A binder for this site on an SgrR family transcriptional regulator from Vibrio faces a mixed surface. Across several helices and their connecting loops, nonpolar side chains lie close to polar and charged ones. Covering the first kind releases ordered water, while covering the second costs hydration that new interactions must repay.

Target sequence: MNEANVRRLQHLLNKYHLYQTYSVVIDELEDVLATSRRNTSTIMKSLSDLDWIEWLPAVGRSKSSQLTVKRSLQDVILQVSRTELAQGRFTLITKLLETYGHTTVKALALATEQQNQWNEKITNCL

The starting design is a helical minibinder of 74 residues: EEEEEEEEEEEEEEEELKEYKKFLKALLKVLEKEGKLTEKIRKMIKKALKSNNPKSMWKAAIAILREIYKSDSQ

All structures and outcomes here are computed, and none has been confirmed by experiment. Each trial makes one or two swaps in the parent sequence, meaning the best design up to that point. Swapped residues always belong to the binder, which meets the target through helices 1 and 3.

## Trial 1: E34A

E34, on helix 1, rests against the target's H102, and E34A cuts it back to a methyl group. Predicted binding holds. Alanine still touches H102, suggesting that the carboxylate adds little in this design. The parent sequence stays as it is.

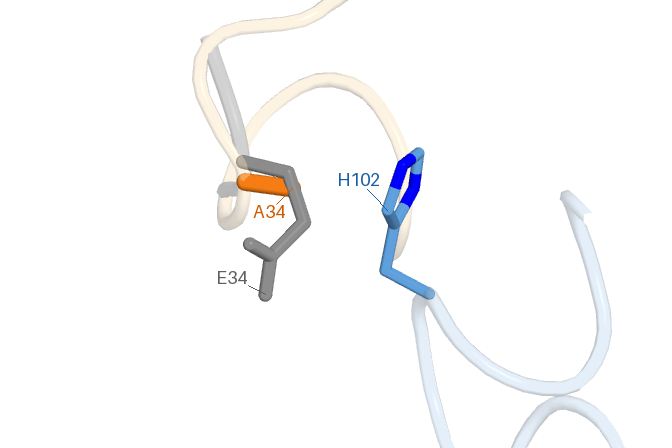
E34A beside the target's H102, with the old side chain gray, the new one orange and target residues blue. The close-ups each come from a single predicted structure, whose polar contacts are dashed; the text counts only contacts that most of the models share.

## Trial 2: L27M and A61D

L27 on helix 1 lies against the target's L97, and A61 on helix 3 against its F90. With L27M and A61D, the variant is predicted to bind less tightly than the parent sequence. Methionine only grazes L97 and L108. Aspartate stays against F90, but the binder's W58 loses contact with G88 and F90. A charge beside an aromatic ring and looser packing at position 27 are both plausible costs, and neither swap is kept.

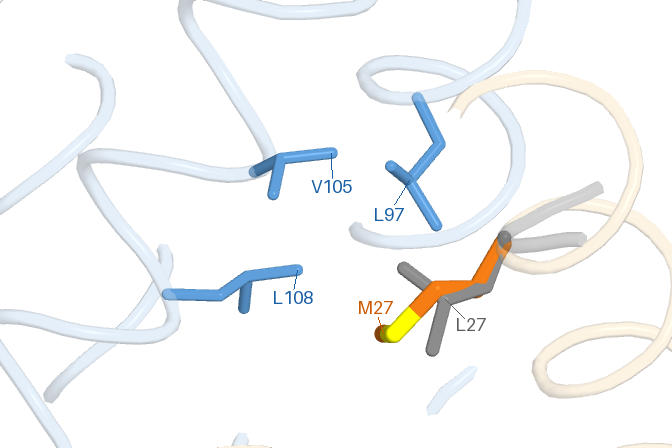
L27M with the target's L97, V105 and L108.

## Trial 3: F23Y and E39P

F23, on helix 1, nestles among the target's F90, I93, L97 and L108, while E39 on helix 2 has no lasting contact with the target. For the variant with F23Y and E39P, computed affinity declines. Tyrosine keeps F90, I93 and L97 but loses L108, and proline makes no stable contact. The hydroxyl may suit this oily pocket poorly, or proline may disturb helix 2. Both swaps are dropped.

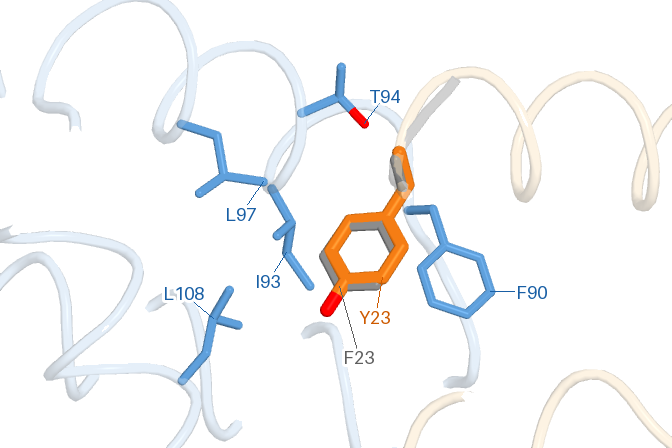
F23Y among the target's F90, I93, T94, L97 and L108.

## Trial 4: E5S and D72L

E5 on helix 1 has no regular partner on the target, and D72 on helix 3 only brushes the target's H102 and K106. Together, E5S and D72L are predicted to favor binding. Serine remains out of contact, while leucine settles against K106. A lysine has a hydrocarbon stem beneath its charge, which leucine may cover well, though neither swap is tested alone. Both enter the parent sequence.

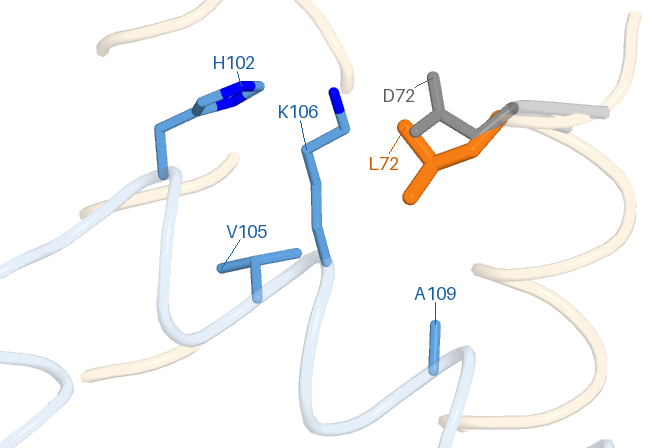
D72L with the target's H102, V105, K106 and A109.

## Trial 5: Y69G

Y69, on helix 3, spreads over the target's A109, L110 and E113. With Y69G, binding is expected to fall far below that of the parent sequence. Glycine scarcely reaches A109, and a new hydrogen bond from the binder's R66 to the target's N116 does not compensate. The likely cost is the surface that the ring covered, perhaps compounded by glycine's poor helix propensity. Y69 stays.

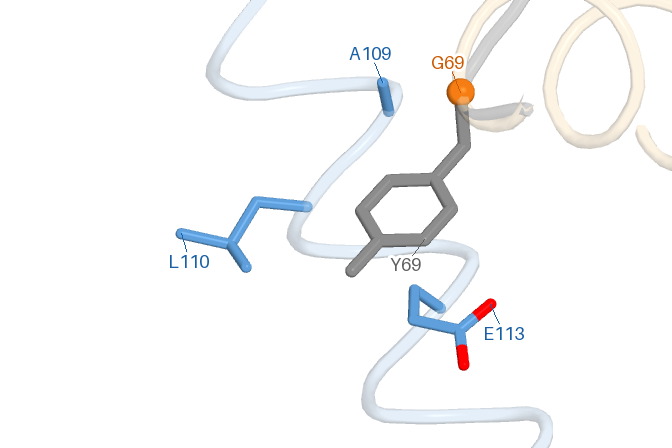
Y69G with the target's A109, L110 and E113.

## Trial 6: R66L

R66, on helix 3, leans on the target's N116. The binder bearing R66L is modelled to engage the target more tightly than the parent sequence does. Leucine touches T112 and E113 as well as N116, probably fitting their carbon atoms more snugly than a long, flexible arginine.

Elsewhere, the binder's E19 trades a hydrogen bond to the target's T91 for a salt bridge with R89, a hydrogen bond to the F90 backbone and packing against F90. The binder's V30 and L65 lose the target's V105 and L85, respectively. R66L joins E5S and D72L in the parent sequence.

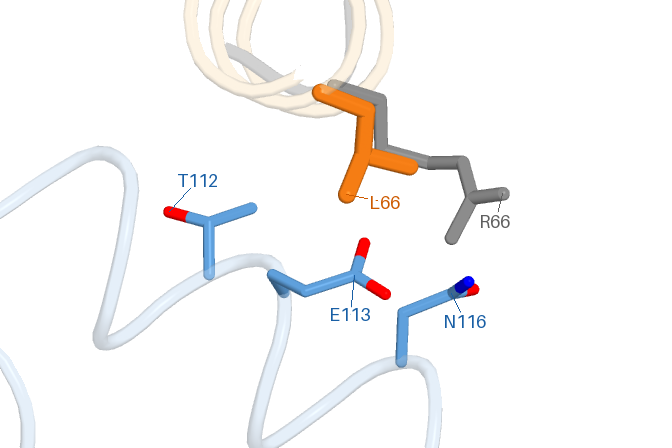
R66L with the target's T112, E113 and N116.

## Trial 7: K22R and I41L

K22 on helix 1 lies against the target's T94, and I41 on helix 2 makes no steady contact with the target. Predicted binding with K22R and I41L worsens. Arginine keeps T94 and adds a salt bridge to E98, leucine stays out of contact, and the binder's E19 loses its hold on R89 and F90. Position 41 might act through the binder's own fold, but this trial cannot separate the swaps. Neither is kept.

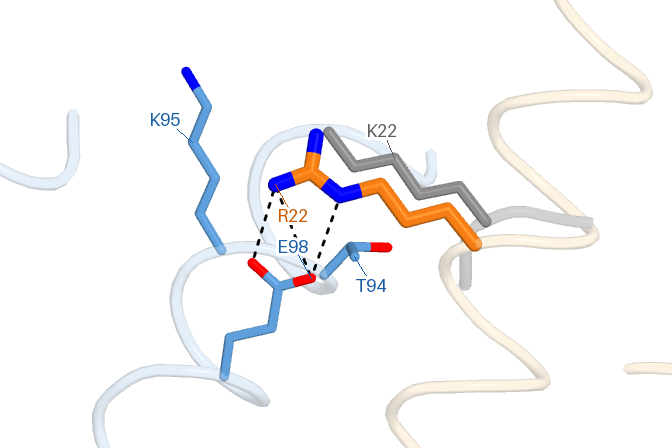
K22R with the target's T94, K95 and E98.

## Trial 8: I68A

I68, on helix 3, only skims the target's V105 and A109. The I68A variant is predicted to bind less tightly than the parent sequence. Alanine makes no stable contact, and the binder's E19 returns from R89 and F90 to T91. Since so little direct contact is lost, isoleucine may serve mainly to support the helices that present other side chains. I68 is retained.

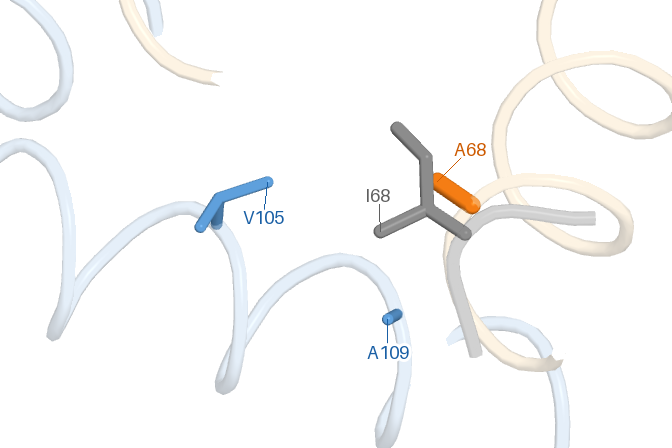
I68A with the target's V105 and A109.

## Trial 9: F23Y and I41L

In the current parent sequence, F23 touches the target's F90, L97 and L108, and I41 lies outside the interface. When F23Y is paired with I41L, computed affinity declines. Tyrosine exchanges L108 for I93, leucine finds no partner on the target, and the binder's E19 again shifts to T91. The ring seems to sit differently, although either swap could be responsible for the loss. Both are set aside.

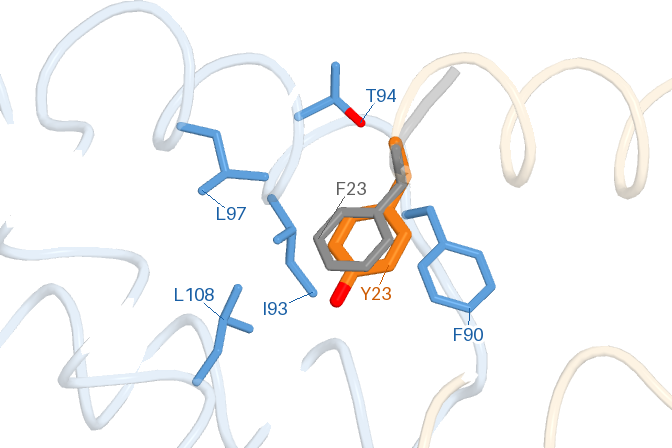
F23Y with the target's F90, I93, T94, L97 and L108.

## Trial 10: E34N

E34 now donates or accepts a hydrogen bond at the backbone of the target's H102, besides resting on that residue. E34N is predicted to be unfavorable for binding. Asparagine keeps the packing but loses the bond, and the binder's E19 leaves R89 and F90. The shorter side chain may not reach the backbone. Alanine was tolerated in the starting design, which lacked this bond, so the value of glutamate may depend on context. E34 stays.

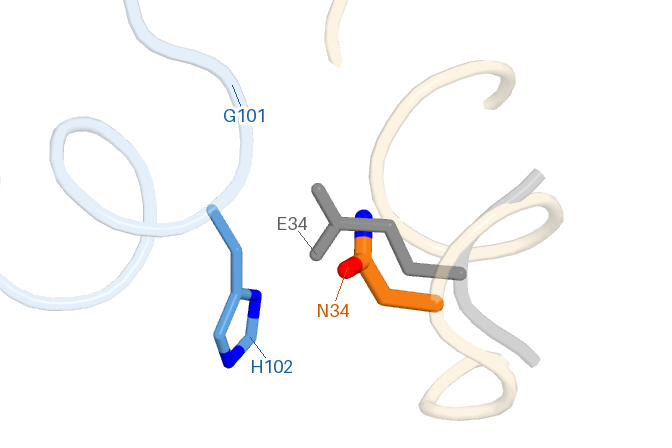
E34N with the target's G101 and H102.

## Trial 11: F23Y and A26T

F23 contacts the target's F90, L97 and L108, and A26, one turn along helix 1, touches L97. With F23Y and A26T, binding is expected to drop steeply relative to the parent sequence. Tyrosine again exchanges L108 for I93, threonine touches both T94 and L97, and the binder's E19 loses R89 and F90. Two added hydroxyls may crowd a largely nonpolar patch, though their shares of the loss are unknown. Neither swap is carried forward.

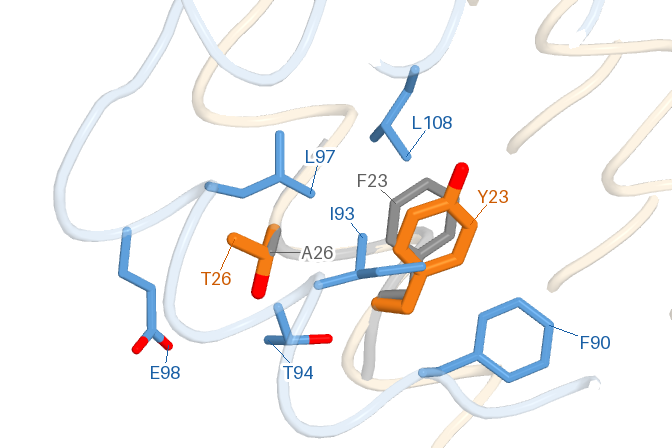
F23Y and A26T with the target's F90, I93, T94, L97, E98 and L108.

## Trial 12: F23Y and W58Y

F23 and W58 both touch the target's F90, and W58, on helix 3, also covers L85 and G88. The binder bearing F23Y and W58Y is modelled to engage the target less tightly than the parent sequence does. Y23 again misses L108, and Y58 reaches only L85. The binder's Y20 and E19 also lose their hydrogen bonds to the backbone of G88 and F90, respectively. A single ring may be too small to span this loop as tryptophan does, but its effect is mixed with that of F23Y. Both swaps are dropped.

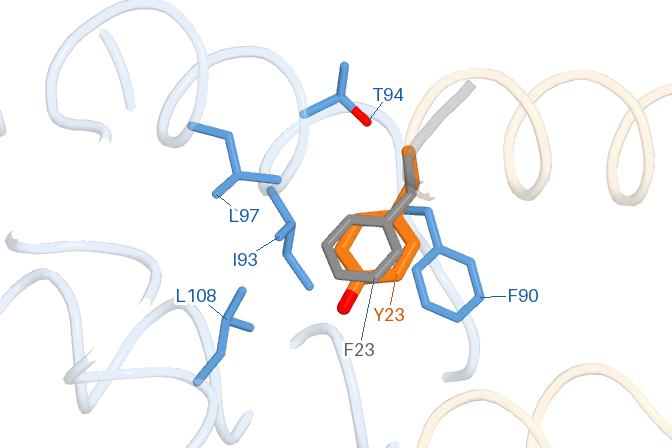
F23Y near the target's F90, I93, T94, L97 and L108.

## Trial 13: K22R

K22, which rests on the target's T94, is now swapped alone. Predicted binding with K22R holds. Arginine keeps T94 and forms the salt bridge to E98, whose benefit may be offset by the cost of drawing both charges out of water. The loss in trial 7 therefore points to I41L, alone or in combination. The parent sequence keeps K22.

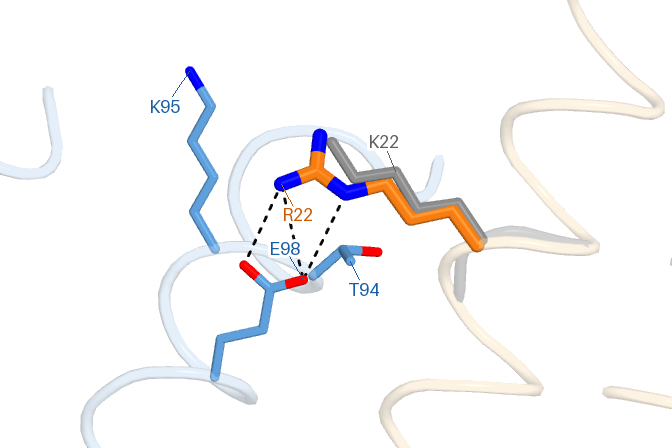
K22R near the target's T94, K95 and E98.

## Trial 14: Y20F and L65Y

Y20 on helix 1 lies against the target's F90 and forms a hydrogen bond with the G88 backbone. L65 on helix 3 fits among the target's F90, L108 and T112. With Y20F and L65Y, the variant is predicted to bind far less tightly than the parent sequence. Phenylalanine keeps F90 but has no hydroxyl to offer G88. Y65 keeps L108 and T112 but exchanges F90 for L85, and the binder's E19 loses its salt bridge. The missing hydrogen bond and the added bulk could each contribute, and neither swap is kept.

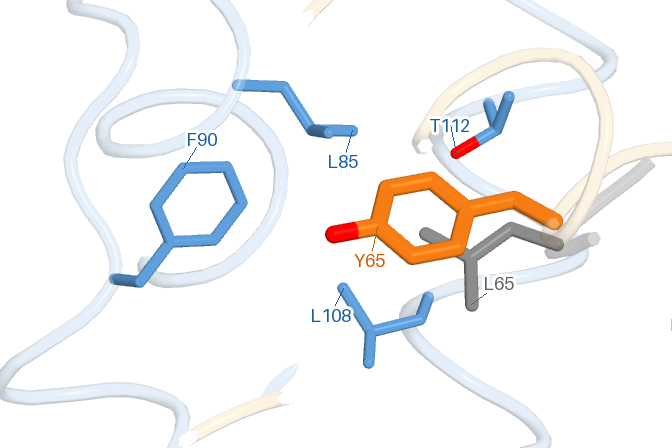
L65Y with the target's L85, F90, L108 and T112.

## Trial 15: F23Y

F23, in its pocket between the target's F90, L97 and L108, is now swapped alone. For the F23Y variant, computed affinity declines sharply. Tyrosine gains I93 and loses L108, and the binder's E19 lets go of R89 and F90. One hydroxyl is thus enough to do harm, probably because the pocket offers it neither room nor a polar partner. The contacts do not explain why some paired variants containing F23Y lose less. F23 stays.

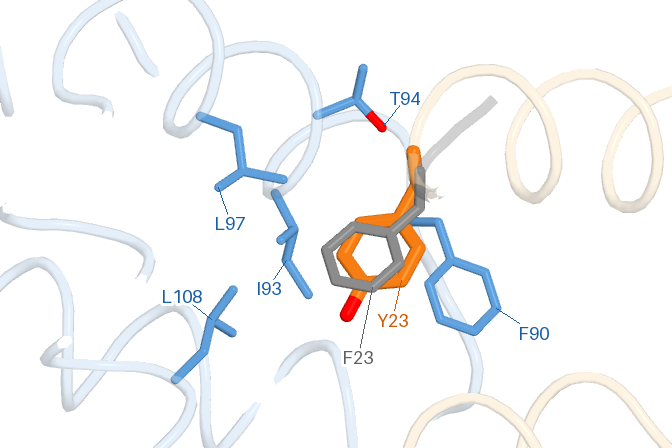
F23Y in the pocket near the target's F90, I93, T94, L97 and L108.

## Trial 16: E34A and I62L

E34 has its hydrogen bond to the backbone of the target's H102, and I62 on helix 3 touches the target's T112. Together, E34A and I62L are predicted to be strongly unfavorable for binding. Both new residues keep their packing partners, but the H102 bond disappears and the binder's E19 shifts to T91. Leucine's different branching may matter, as may the lost bond. Because E34A was neutral only in an earlier parent sequence, I62L cannot be singled out. Both are discarded.

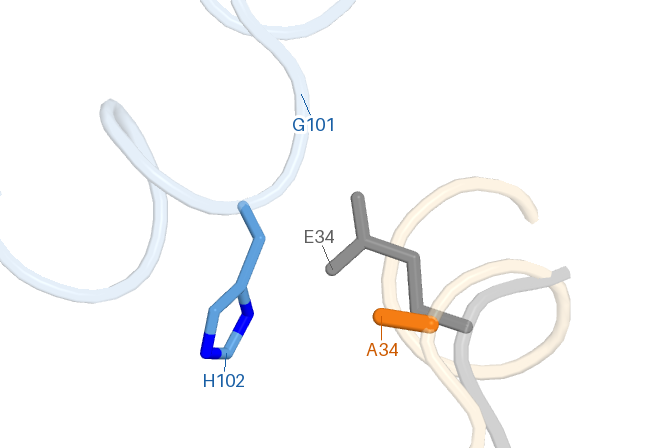
E34A with the target's G101 and H102.

## Trial 17: L27Q and L66D

L27 touches the target's L97, and L66 lies across its T112, E113 and N116. With L27Q and L66D, binding is expected to fall far below that of the parent sequence. The variant cannot be placed reliably on the target, so its contacts are unknown. In the parent's arrangement, glutamine would bring an amide up to L97 and aspartate a like charge near E113, and either could be costly. Both leucines remain.

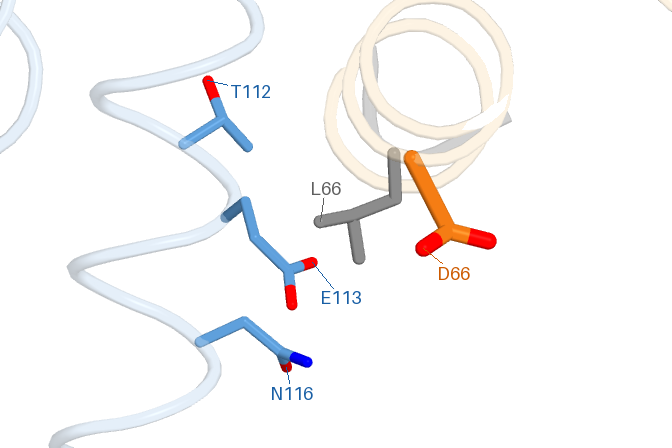
L66D, laid onto the earlier design's pose, with the target's T112, E113 and N116.

## Trial 18: L66Y

L66, against the target's T112, E113 and N116, is next given an aromatic ring. The binder bearing L66Y is modelled to engage the target much less tightly than the parent sequence does. Tyrosine only grazes those three residues, while the binder's E19 loses its salt bridge, Y20 its bond to G88, and K22 its contact with T94. Since leucine also outperforms arginine, this spot appears to prefer a compact aliphatic group. L66 stays.

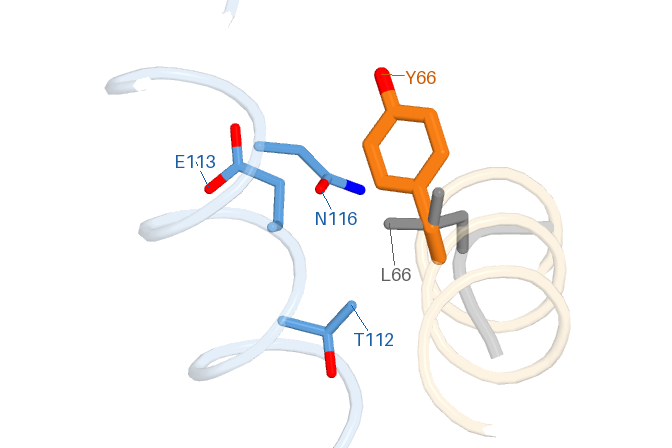
L66Y with the target's T112, E113 and N116.

## Trial 19: F23H

F23H puts a smaller, polar ring where phenylalanine meets the target's F90, L97 and L108. Predicted binding worsens greatly. No dependable bound arrangement emerges, so new contacts cannot be assigned. Like the tyrosine result, this suggests a pocket that has little to offer polar atoms. F23 is retained.

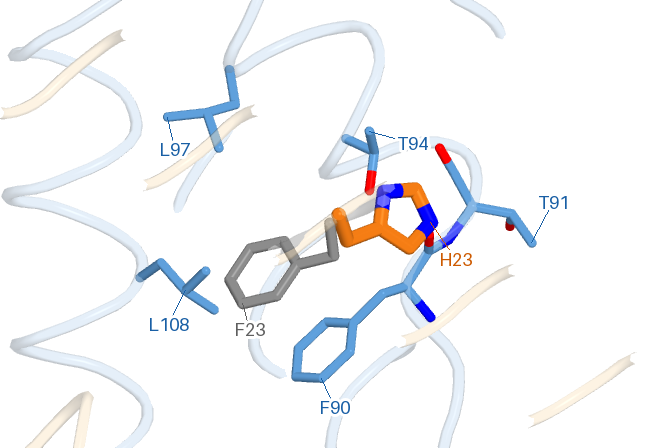
F23H, laid onto the earlier design's pose, with the target's F90, T91, T94, L97 and L108.

## What the target asks of a binder

The best design is the parent sequence established in trial 6, carrying E5S, R66L and D72L. Its interface is modelled with confidence, and it is predicted to bind far better than the starting design.

Final sequence: EEEESEEEEEEEEEEELKEYKKFLKALLKVLEKEGKLTEKIRKMIKKALKSNNPKSMWKAAIAILLEIYKSLSQ

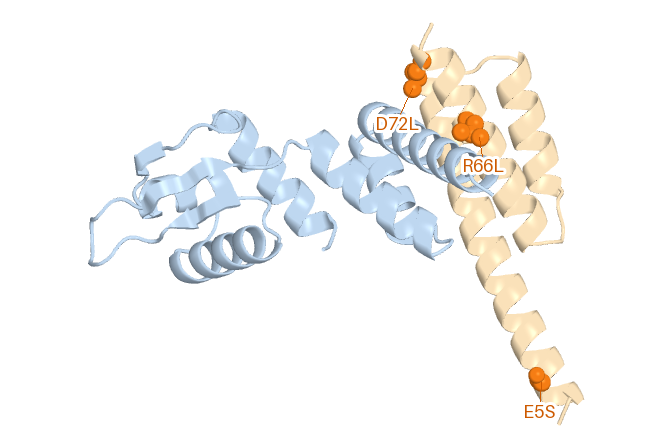
The final complex, with the target pale blue, the binder pale orange and side chains that differ from the start as orange spheres.

The predictions favor a nonpolar center built around the binder's F23, whose plain aromatic ring fits between the target's F90, L97 and L108. Tyrosine and histidine are both to be avoided there. The binder's A26, L27, W58, A61, I62 and L65 extend this surface, and are best left as they are on the evidence of paired swaps.

Along helix 3, the predictions favor a broad side chain at 69 to cover the target's A109, L110 and E113, and isoleucine over alanine at 68. Position 66 does better with leucine than with arginine or tyrosine. Leucine at 72, against the target's K106, also appears useful, though it arrived together with E5S.

At the rim, the favored design uses polar groups that reach the target's backbone: Y20 to G88, E34 to H102, and E19 to F90, with a salt bridge to R89 as well. The E19 contacts come and go with distant swaps, so their own contribution is uncertain. An extra salt bridge from position 22 brings no predicted gain. Overall, the predictions favor close nonpolar packing edged by well-placed hydrogen bonds, and argue against polar atoms in the central pocket or loss of the side chains that cover and support it.